Client: The target is a bacterial plasmid pRiA4b Orf3-like domain-containing protein, with this sequence: MIVTLKIKLGTYWSCDIELEDSSTLEDVHFAIQRAVDFDNDHLYEFFVSRTERSRDRTVYDDENGKLFDTVIRDIFPLDRDRRLFYLFDYGDSWIFCVSRTRKSPHEAIDGIKYPRVVKETGERPIQYDFEDEDEYDDEQEED

The starting design is a 63-residue minibinder: GRRFVEIVRQLTDEEIEELRKALNSPELEEKVKEIYKKYGIPEKLSPRQFASNVLYYGKIVRQ

Predicted complex (target, then binder):
């Protein structure tokens, strides 16, 4: 069955992704990386907790192997006071909130490839932002 | 993504298939290290994540 997840970064960017409810957390990671247009060049994890900063969390990472065999159908629904977070890059700490939307599950539509982005709001973050170094670089067209 | 597309384009089909076969085996780490060394790739990812990325982007590139 196809379900819709909402992926939020802060208050300034979000997208809705349709994917199979049998998708693993690794599959969700790939879908998010493609949607946000990051390089997928760092370690990542998911965790379930009350907040981004809560110490009381259930962690899904490479070390415990749960990224590769935990499916989203088994995570959702969460308890009302729990959220699923996706942490990408332990150095820069990109943290996305992943939630299940109210859109009813449906069968995959013939000819449609999943996962797919069906809504995007706000401005995408830039993973490697060099604007502070060359804020008015003028494009360097003369080379 | 673009980095792994470039990596996948450098790899042979045999190397990609060896990663697929080794994905859940104890041999994966050695196979990935051989690729890191052969192509001069920085070891930023775990062997499991590197192999998964190669396989994922390989499906996109090798249509």
């Amino acid at each position: 069955m196809i379900v819709t997840l909402k992926i939020k970064l802060g208050t300034y960017w979000s997208c809705d992704i349709e994917l199979e409810d049998s998708s693993t957390l690794e599959d969700v990671h790939f879908a998010i990386q493609r949607a946000v247009d990051f390089d997928n060049d760092h370690l990542y994890e998911f965790f379930v907790s009350r907040t981004e900063r809560s110490r009381d969390r259930t962690v899904y990472d490479d070390e415990n192997g749960k990224l590769f065999d935990t499916v989203i159908r088994d995570i959702f629904p969460l308890d009302r006071d729990r959220r699923l977070f996706y942490l990408f890059d332990y150095g820069d700490s990109w943290i996305f909130c992943v939630s299940r939307t109210r859109k009813s599950p449906h069968e995959a539509i013939d000819g449609i490839k999943y996962p797919r982005v069906v809504k995007e709001t706000g401005e995408r973050p830039i993973q490697y932002d060099f604007e502070d170094e060359d804020e008015y670089d003028d494009e360097q067209e003369e080379d | 993504g673009r980095r792994f597309v470039e990596i996948v384009r450098q790899l042979t089909d045999e190397e990609i298939e060896e990663l697929r076969k080794a994905l859940n085996s104890p041999e994966l780490e050695e196979k990935v290290k051989e690729i890191y060394k052969k192509y001069g790739i920085p070891e930023k990812l775990s062997p499991r994540q590197f192999a998964s990325n190669v396989l994922y982007y390989g499906k996109i590139v090798r249509q």

How does it sit?

Consultant: Mostly through its fourth helix. There, binder R48 forms a salt bridge with target E26 and rests against F68, while S52 hydrogen-bonds to E26. Binder Q49 reaches target H42, L43 and Y44, N53 and Y57 hydrogen-bond to target N40, and Y56 lies against target F30.

In the preceding binder loop, K44 pairs with target D41, L45 leans on D41 and H42, and S46 hydrogen-bonds to D62. Binder G1 makes backbone hydrogen bonds with target F38 and D39, part of an acidic loop running from D37 to L43.

All structures here, and all verdicts on whether binding rises, falls or holds, are computed rather than measured. Each mutant is compared with the template, meaning the best design so far.

Client: What does Q49->H do?

Consultant: Predicted binding is much weaker. The glutamine hydrogen-bonds to the backbone of target H42 and touches L43 and Y44, whereas histidine keeps only Y44. Its shorter, stiffer side chain probably cannot follow the same path along the target.

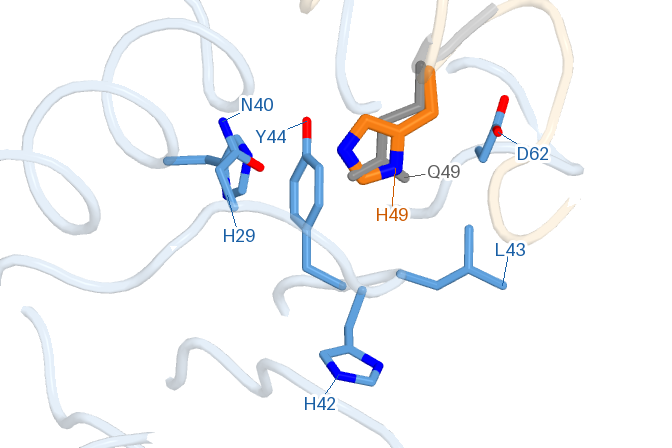
Q49->H near target H42, L43 and Y44, with the old side chain gray, the new one orange and target residues blue. These views use one predicted model apiece and draw its polar contacts as dashes; some don't hold up in repeat predictions, and the text doesn't count them.

Client: And S46->Q, in the binder loop?

Consultant: It comes out behind in the prediction. Glutamine still touches target D62 but loses serine's hydrogen bond to it, and binder Q49 loses contact with target L43. The spacing seems to suit a short hydrogen-bond donor.

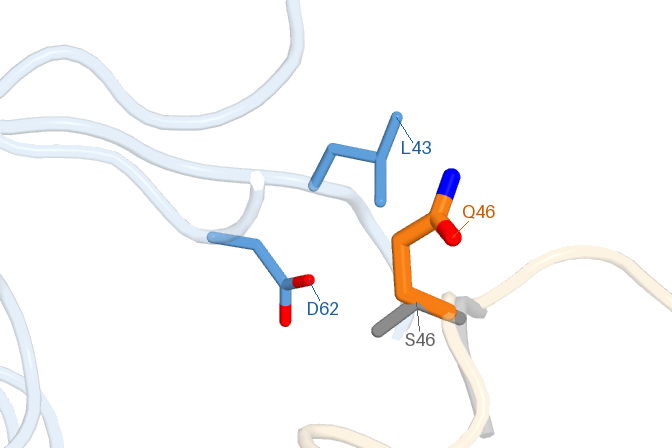
S46->Q beside target L43 and D62.

Client: What about R48->L?

Consultant: Predicted affinity is far lower. Leucine retains the contact with target F68 but has no charge to pair with E26. Nonpolar contact alone apparently cannot make up for that salt bridge.

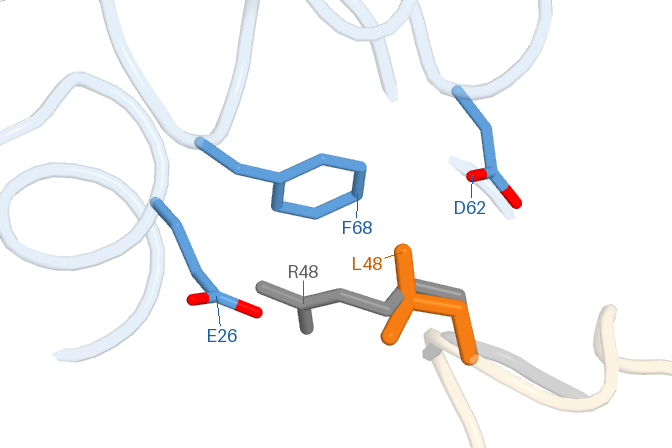
R48->L with target E26, D62 and F68.

Client: How does F4->Y fare, in the first helix?

Consultant: This mutant comes out ahead in the prediction and becomes the template. Phenylalanine only grazes target D39, N40 and D41, while tyrosine settles against D41. The added hydroxyl may make the ring a better neighbor for this polar loop, although no hydrogen bond from it is evident.

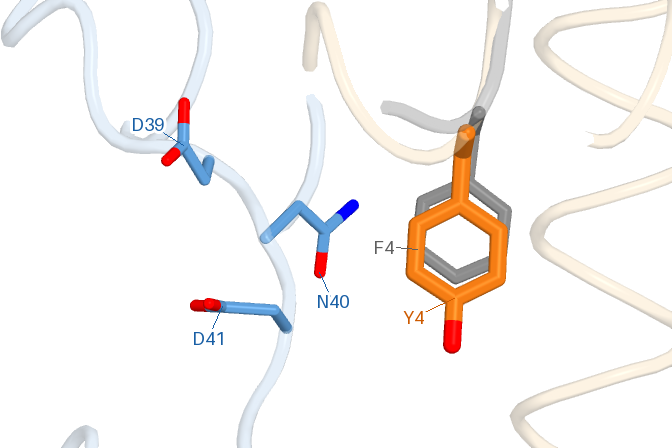
F4->Y beside target D39, N40 and D41.

Client: With Y4 in place, what does R48->N give?

Consultant: A design that is far inferior by the score. Asparagine is short and neutral, so the salt bridge to target E26 goes, and it merely brushes D62 and F68. Polarity is evidently no substitute for arginine's reach and charge.

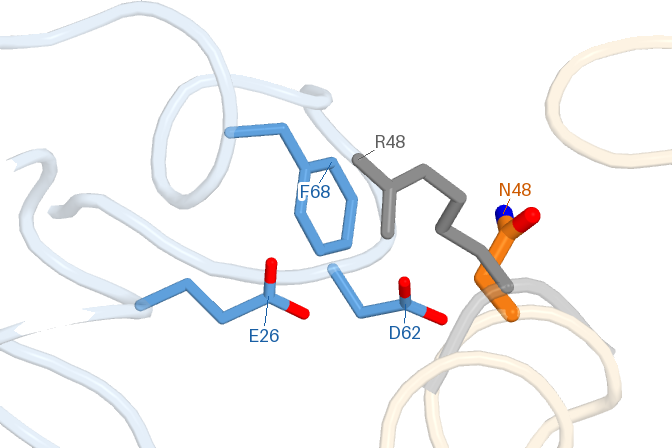
R48->N with target E26, D62 and F68.

Client: And R48->K?

Consultant: Predicted binding is weaker, though the drop is smaller than with asparagine. Lysine stays against target F68 and keeps the positive charge, yet forms no salt bridge with E26. Arginine's longer side chain and broad guanidinium group probably let it serve both partners at once.

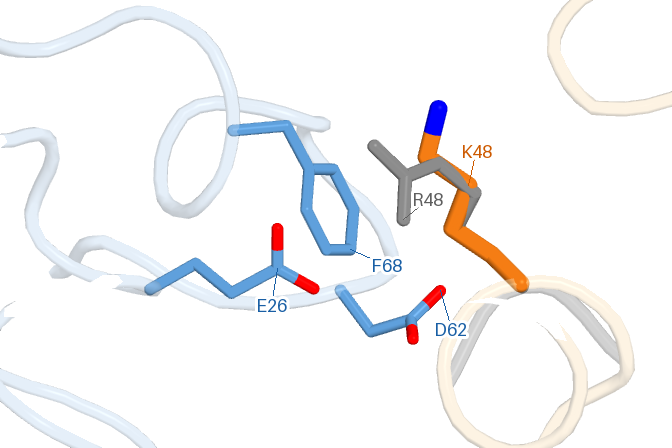
R48->K with target E26, D62 and F68.

Client: Further along that helix, what happens with Y56->W?

Consultant: Predicted affinity is lower. Both tyrosine and tryptophan lie against target F30, so the contacts do not explain the difference. The larger ring finds no new partner.

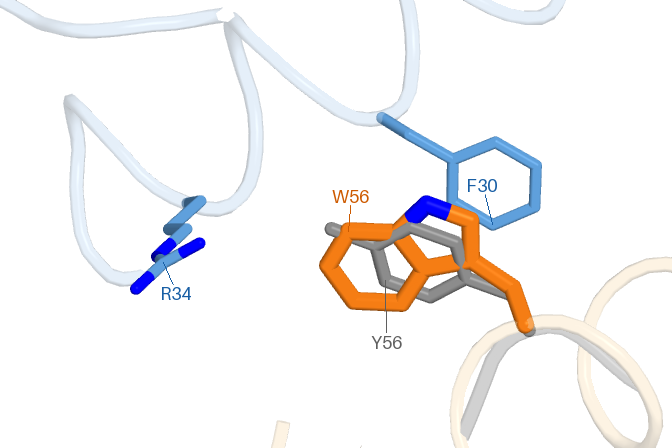
Y56->W near target F30 and R34.

Client: What is the effect of N53->A?

Consultant: It falls far behind in the prediction. In the template, the asparagine hydrogen-bonds to both the backbone and the side chain of target N40. Alanine can do neither and only skims F30. Binder Y4 also loses target D41, and Q49 loses its bond to the H42 backbone, suggesting that N53 steadies the binder along this loop.

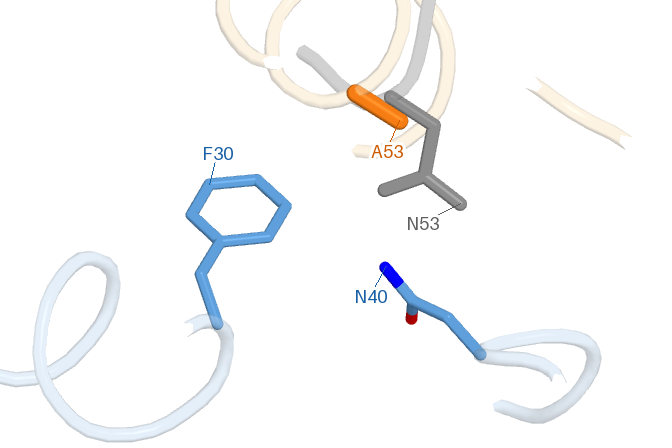
N53->A with target F30 and N40.

Client: How about Y56->R?

Consultant: Predicted binding is much weaker. Arginine keeps tyrosine's contact with target F30 and adds a salt bridge to D27, but the binder shifts and G1 loses its backbone bond to target F38. The new charge pair may come at the expense of the fit elsewhere.

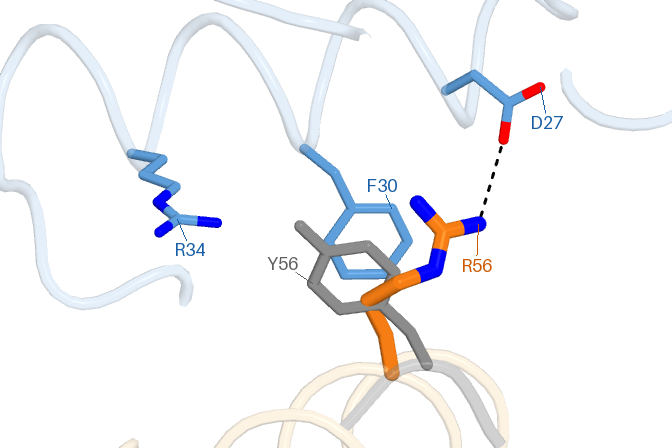
Y56->R among target D27, F30 and R34.

Client: Back in the first helix, what does R3->Y do?

Consultant: Predicted affinity is higher, so the template now carries Y3 and Y4. Arginine touches target D41 and forms a salt bridge with it, while tyrosine gives up that bridge and lies across D39 and D41. Binder G1 gains a backbone hydrogen bond to target D37, and Y4 and Y57 both close up against N40. A snugger fit along the loop seems to outweigh the lost charge pair.

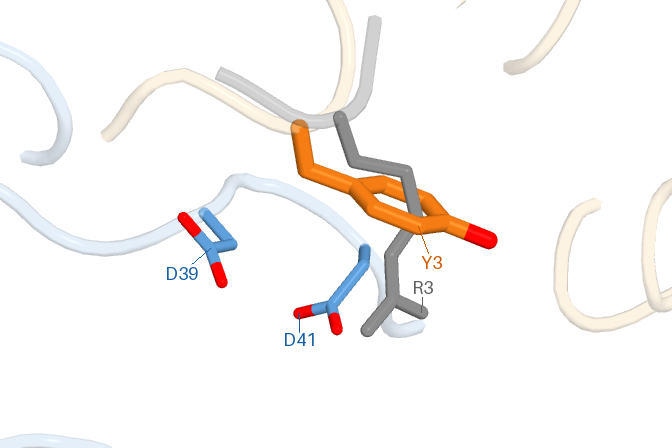
R3->Y beside target D39 and D41.

Client: From there, what about Y3->L?

Consultant: The two are about level in the prediction, and Y3 stays. Leucine covers target D39 and D41 as tyrosine does. This suggests that uncharged bulk is what counts here, with no special need for a ring or hydroxyl.

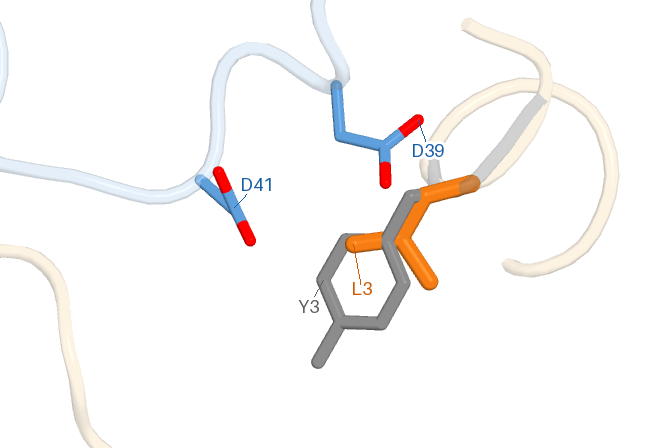
Y3->L beside target D39 and D41.

Client: And Y3->D?

Consultant: That mutant is inferior by the score. Where tyrosine rests on target D39 and D41, aspartate brings a negative charge close to theirs. The bond from binder G1 to target D37 disappears, along with the close fit of Y4 and Y57 against N40. Repulsion probably loosens this edge of the interface.

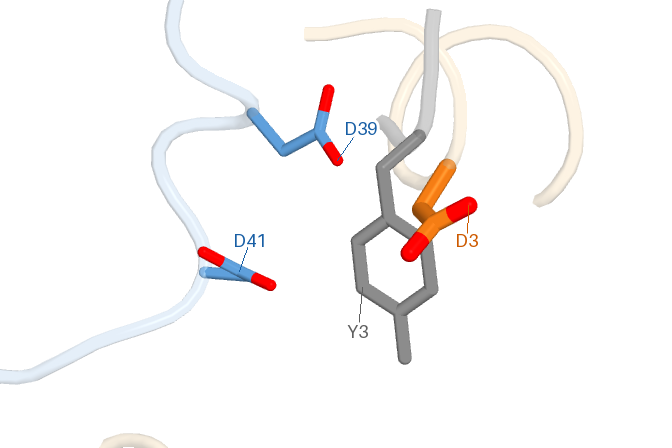
Y3->D beside target D39 and D41.

Client: How does N53->A behave on the template with both tyrosines?

Consultant: Again, predicted binding is far weaker. Alanine removes the groups that hydrogen-bond to target N40, and this time the model cannot place the binder reliably. The added contacts from the first helix apparently do not compensate.

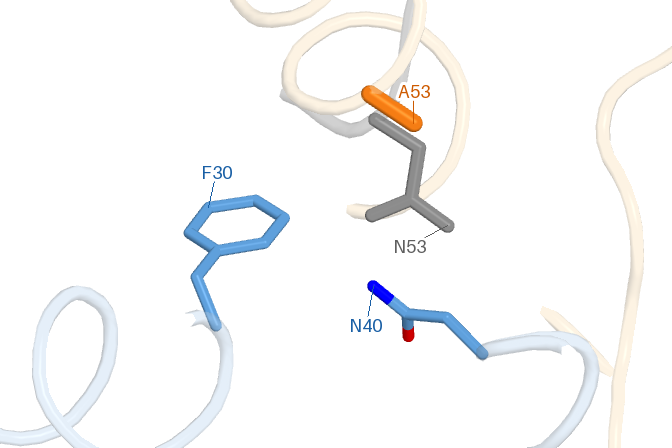
N53->A laid onto the earlier design's pose, with target F30 and N40.

Client: What about N53->D?

Consultant: It also lands far behind in the prediction, with no dependable binding arrangement from which to read contacts. Aspartate has nearly the shape of asparagine, but lacks the amide's hydrogen-bond donor and brings negative charge toward an acidic loop. Either could spoil the pairing with target N40.

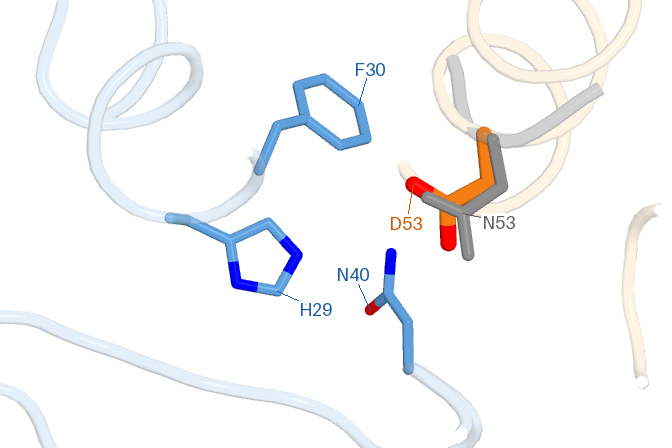
N53->D with target H29, F30 and N40.

Client: And Y56->W on this template?

Consultant: Predicted affinity is much lower, a larger drop than on the earlier template. Tryptophan again keeps tyrosine's contact with target F30, so the cause is not apparent from the contacts.

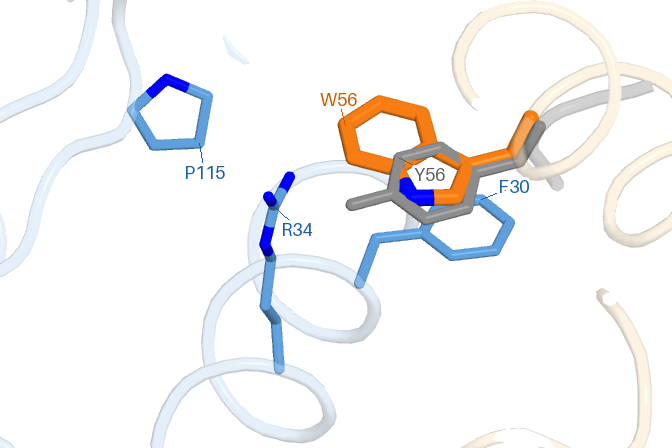
Y56->W with target F30, R34 and P115.

Client: In the binder loop, what does L45->Y do?

Consultant: The result is far inferior by the score. Leucine sits against target D41 and H42, while tyrosine hydrogen-bonds to their backbone and touches H42 and L43. Binder R2 also gains a salt bridge with target D39, and N53 meets F30.

However, binder G1 loses target D37, Y3 loses D39 and Y4 loses N40. The larger side chain may disturb how the first helix sits on the acidic loop, costing more than the new contacts return.

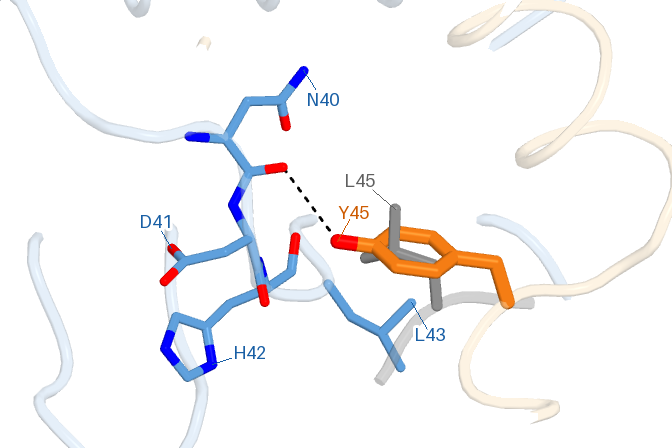
L45->Y along target N40, D41, H42 and L43.

Client: What comes of R48->F?

Consultant: Much weaker predicted binding. Phenylalanine lies against target F68, but like the other replacements for this arginine, it makes no salt bridge with E26. Binder I60 gains contact with target R34, while L45 loses D41. Pairing aromatic rings does not appear to repay the missing charge.

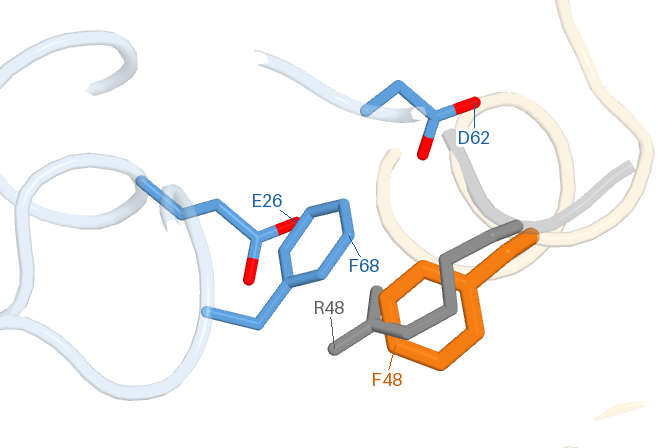
R48->F with target E26, D62 and F68.

Client: How does L45->S compare?

Consultant: Predicted affinity is far lower, and the binder's placement is too uncertain to assign new contacts. Serine is probably too small and polar to replace leucine against target D41 and H42. Together with the tyrosine result, this points to a space suited to a medium-sized nonpolar side chain.

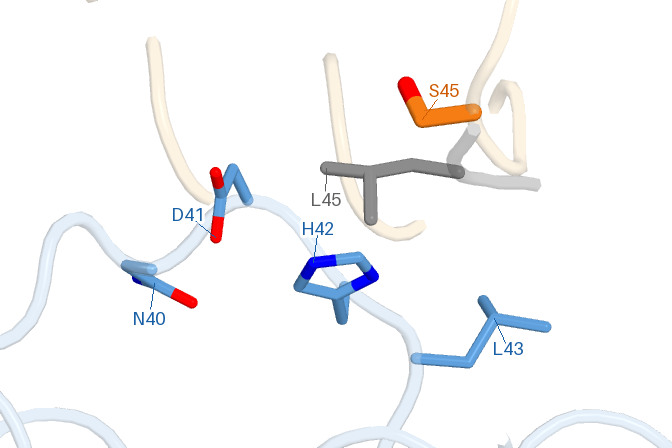
L45->S along target N40, D41, H42 and L43.

Client: And Y57->H, in the fourth helix?

Consultant: It comes out well behind in the prediction. Tyrosine both presses against target N40 and hydrogen-bonds to it, whereas histidine hardly reaches it. Binder L45 also loses target D41. The length of tyrosine, with its hydroxyl at the tip, seems to matter.

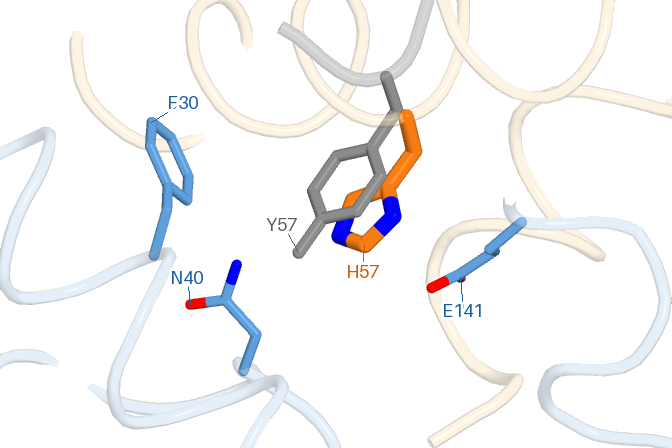
Y57->H with target F30, N40 and E141.

Client: Which design is best overall?

Consultant: The one carrying R3->Y + F4->Y, which is superior to the start by the score and has a confidently predicted interface. Its sequence is: GRYYVEIVRQLTDEEIEELRKALNSPELEEKVKEIYKKYGIPEKLSPRQFASNVLYYGKIVRQ

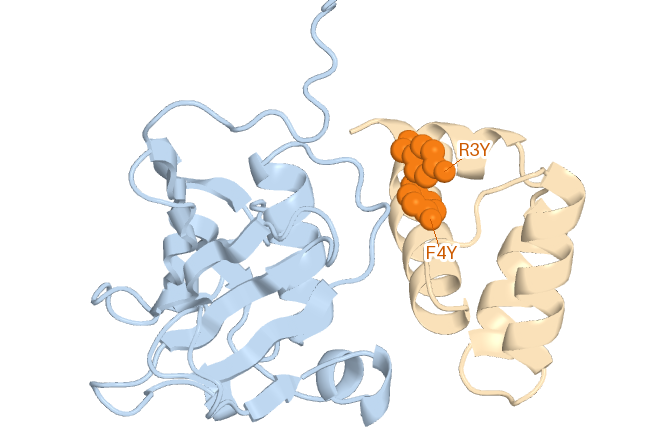
The whole final complex, with the target pale blue, the binder pale orange and the side chains that differ from the start as orange spheres.

Client: So what does this target want from a binder?

Consultant: The predictions favor a fourth helix with precisely matched side chains: arginine at 48 to span target E26 and F68, glutamine at 49 against L43 and Y44, asparagine at 53 and tyrosine at 57 to hydrogen-bond with N40, and tyrosine at 56 against F30. In the binder loop, they favor leucine at 45 against target D41 and H42, and a small donor, serine, at 46 for D62. Binder G1, K44 and S52 also make contacts, but their importance is untested.

The predicted gains lie where the first helix meets the target's acidic loop. Position 3 suits a bulky uncharged residue, tyrosine or leucine, and position 4 suits tyrosine over phenylalanine.

The predictions argue against negative charge at 3 or 53, giving up the salt bridge to target E26 or the hydrogen bonds to N40, and putting tryptophan or arginine at 56. They also warn against adding a hydrogen bond or salt bridge that unsettles the fit along the acidic loop.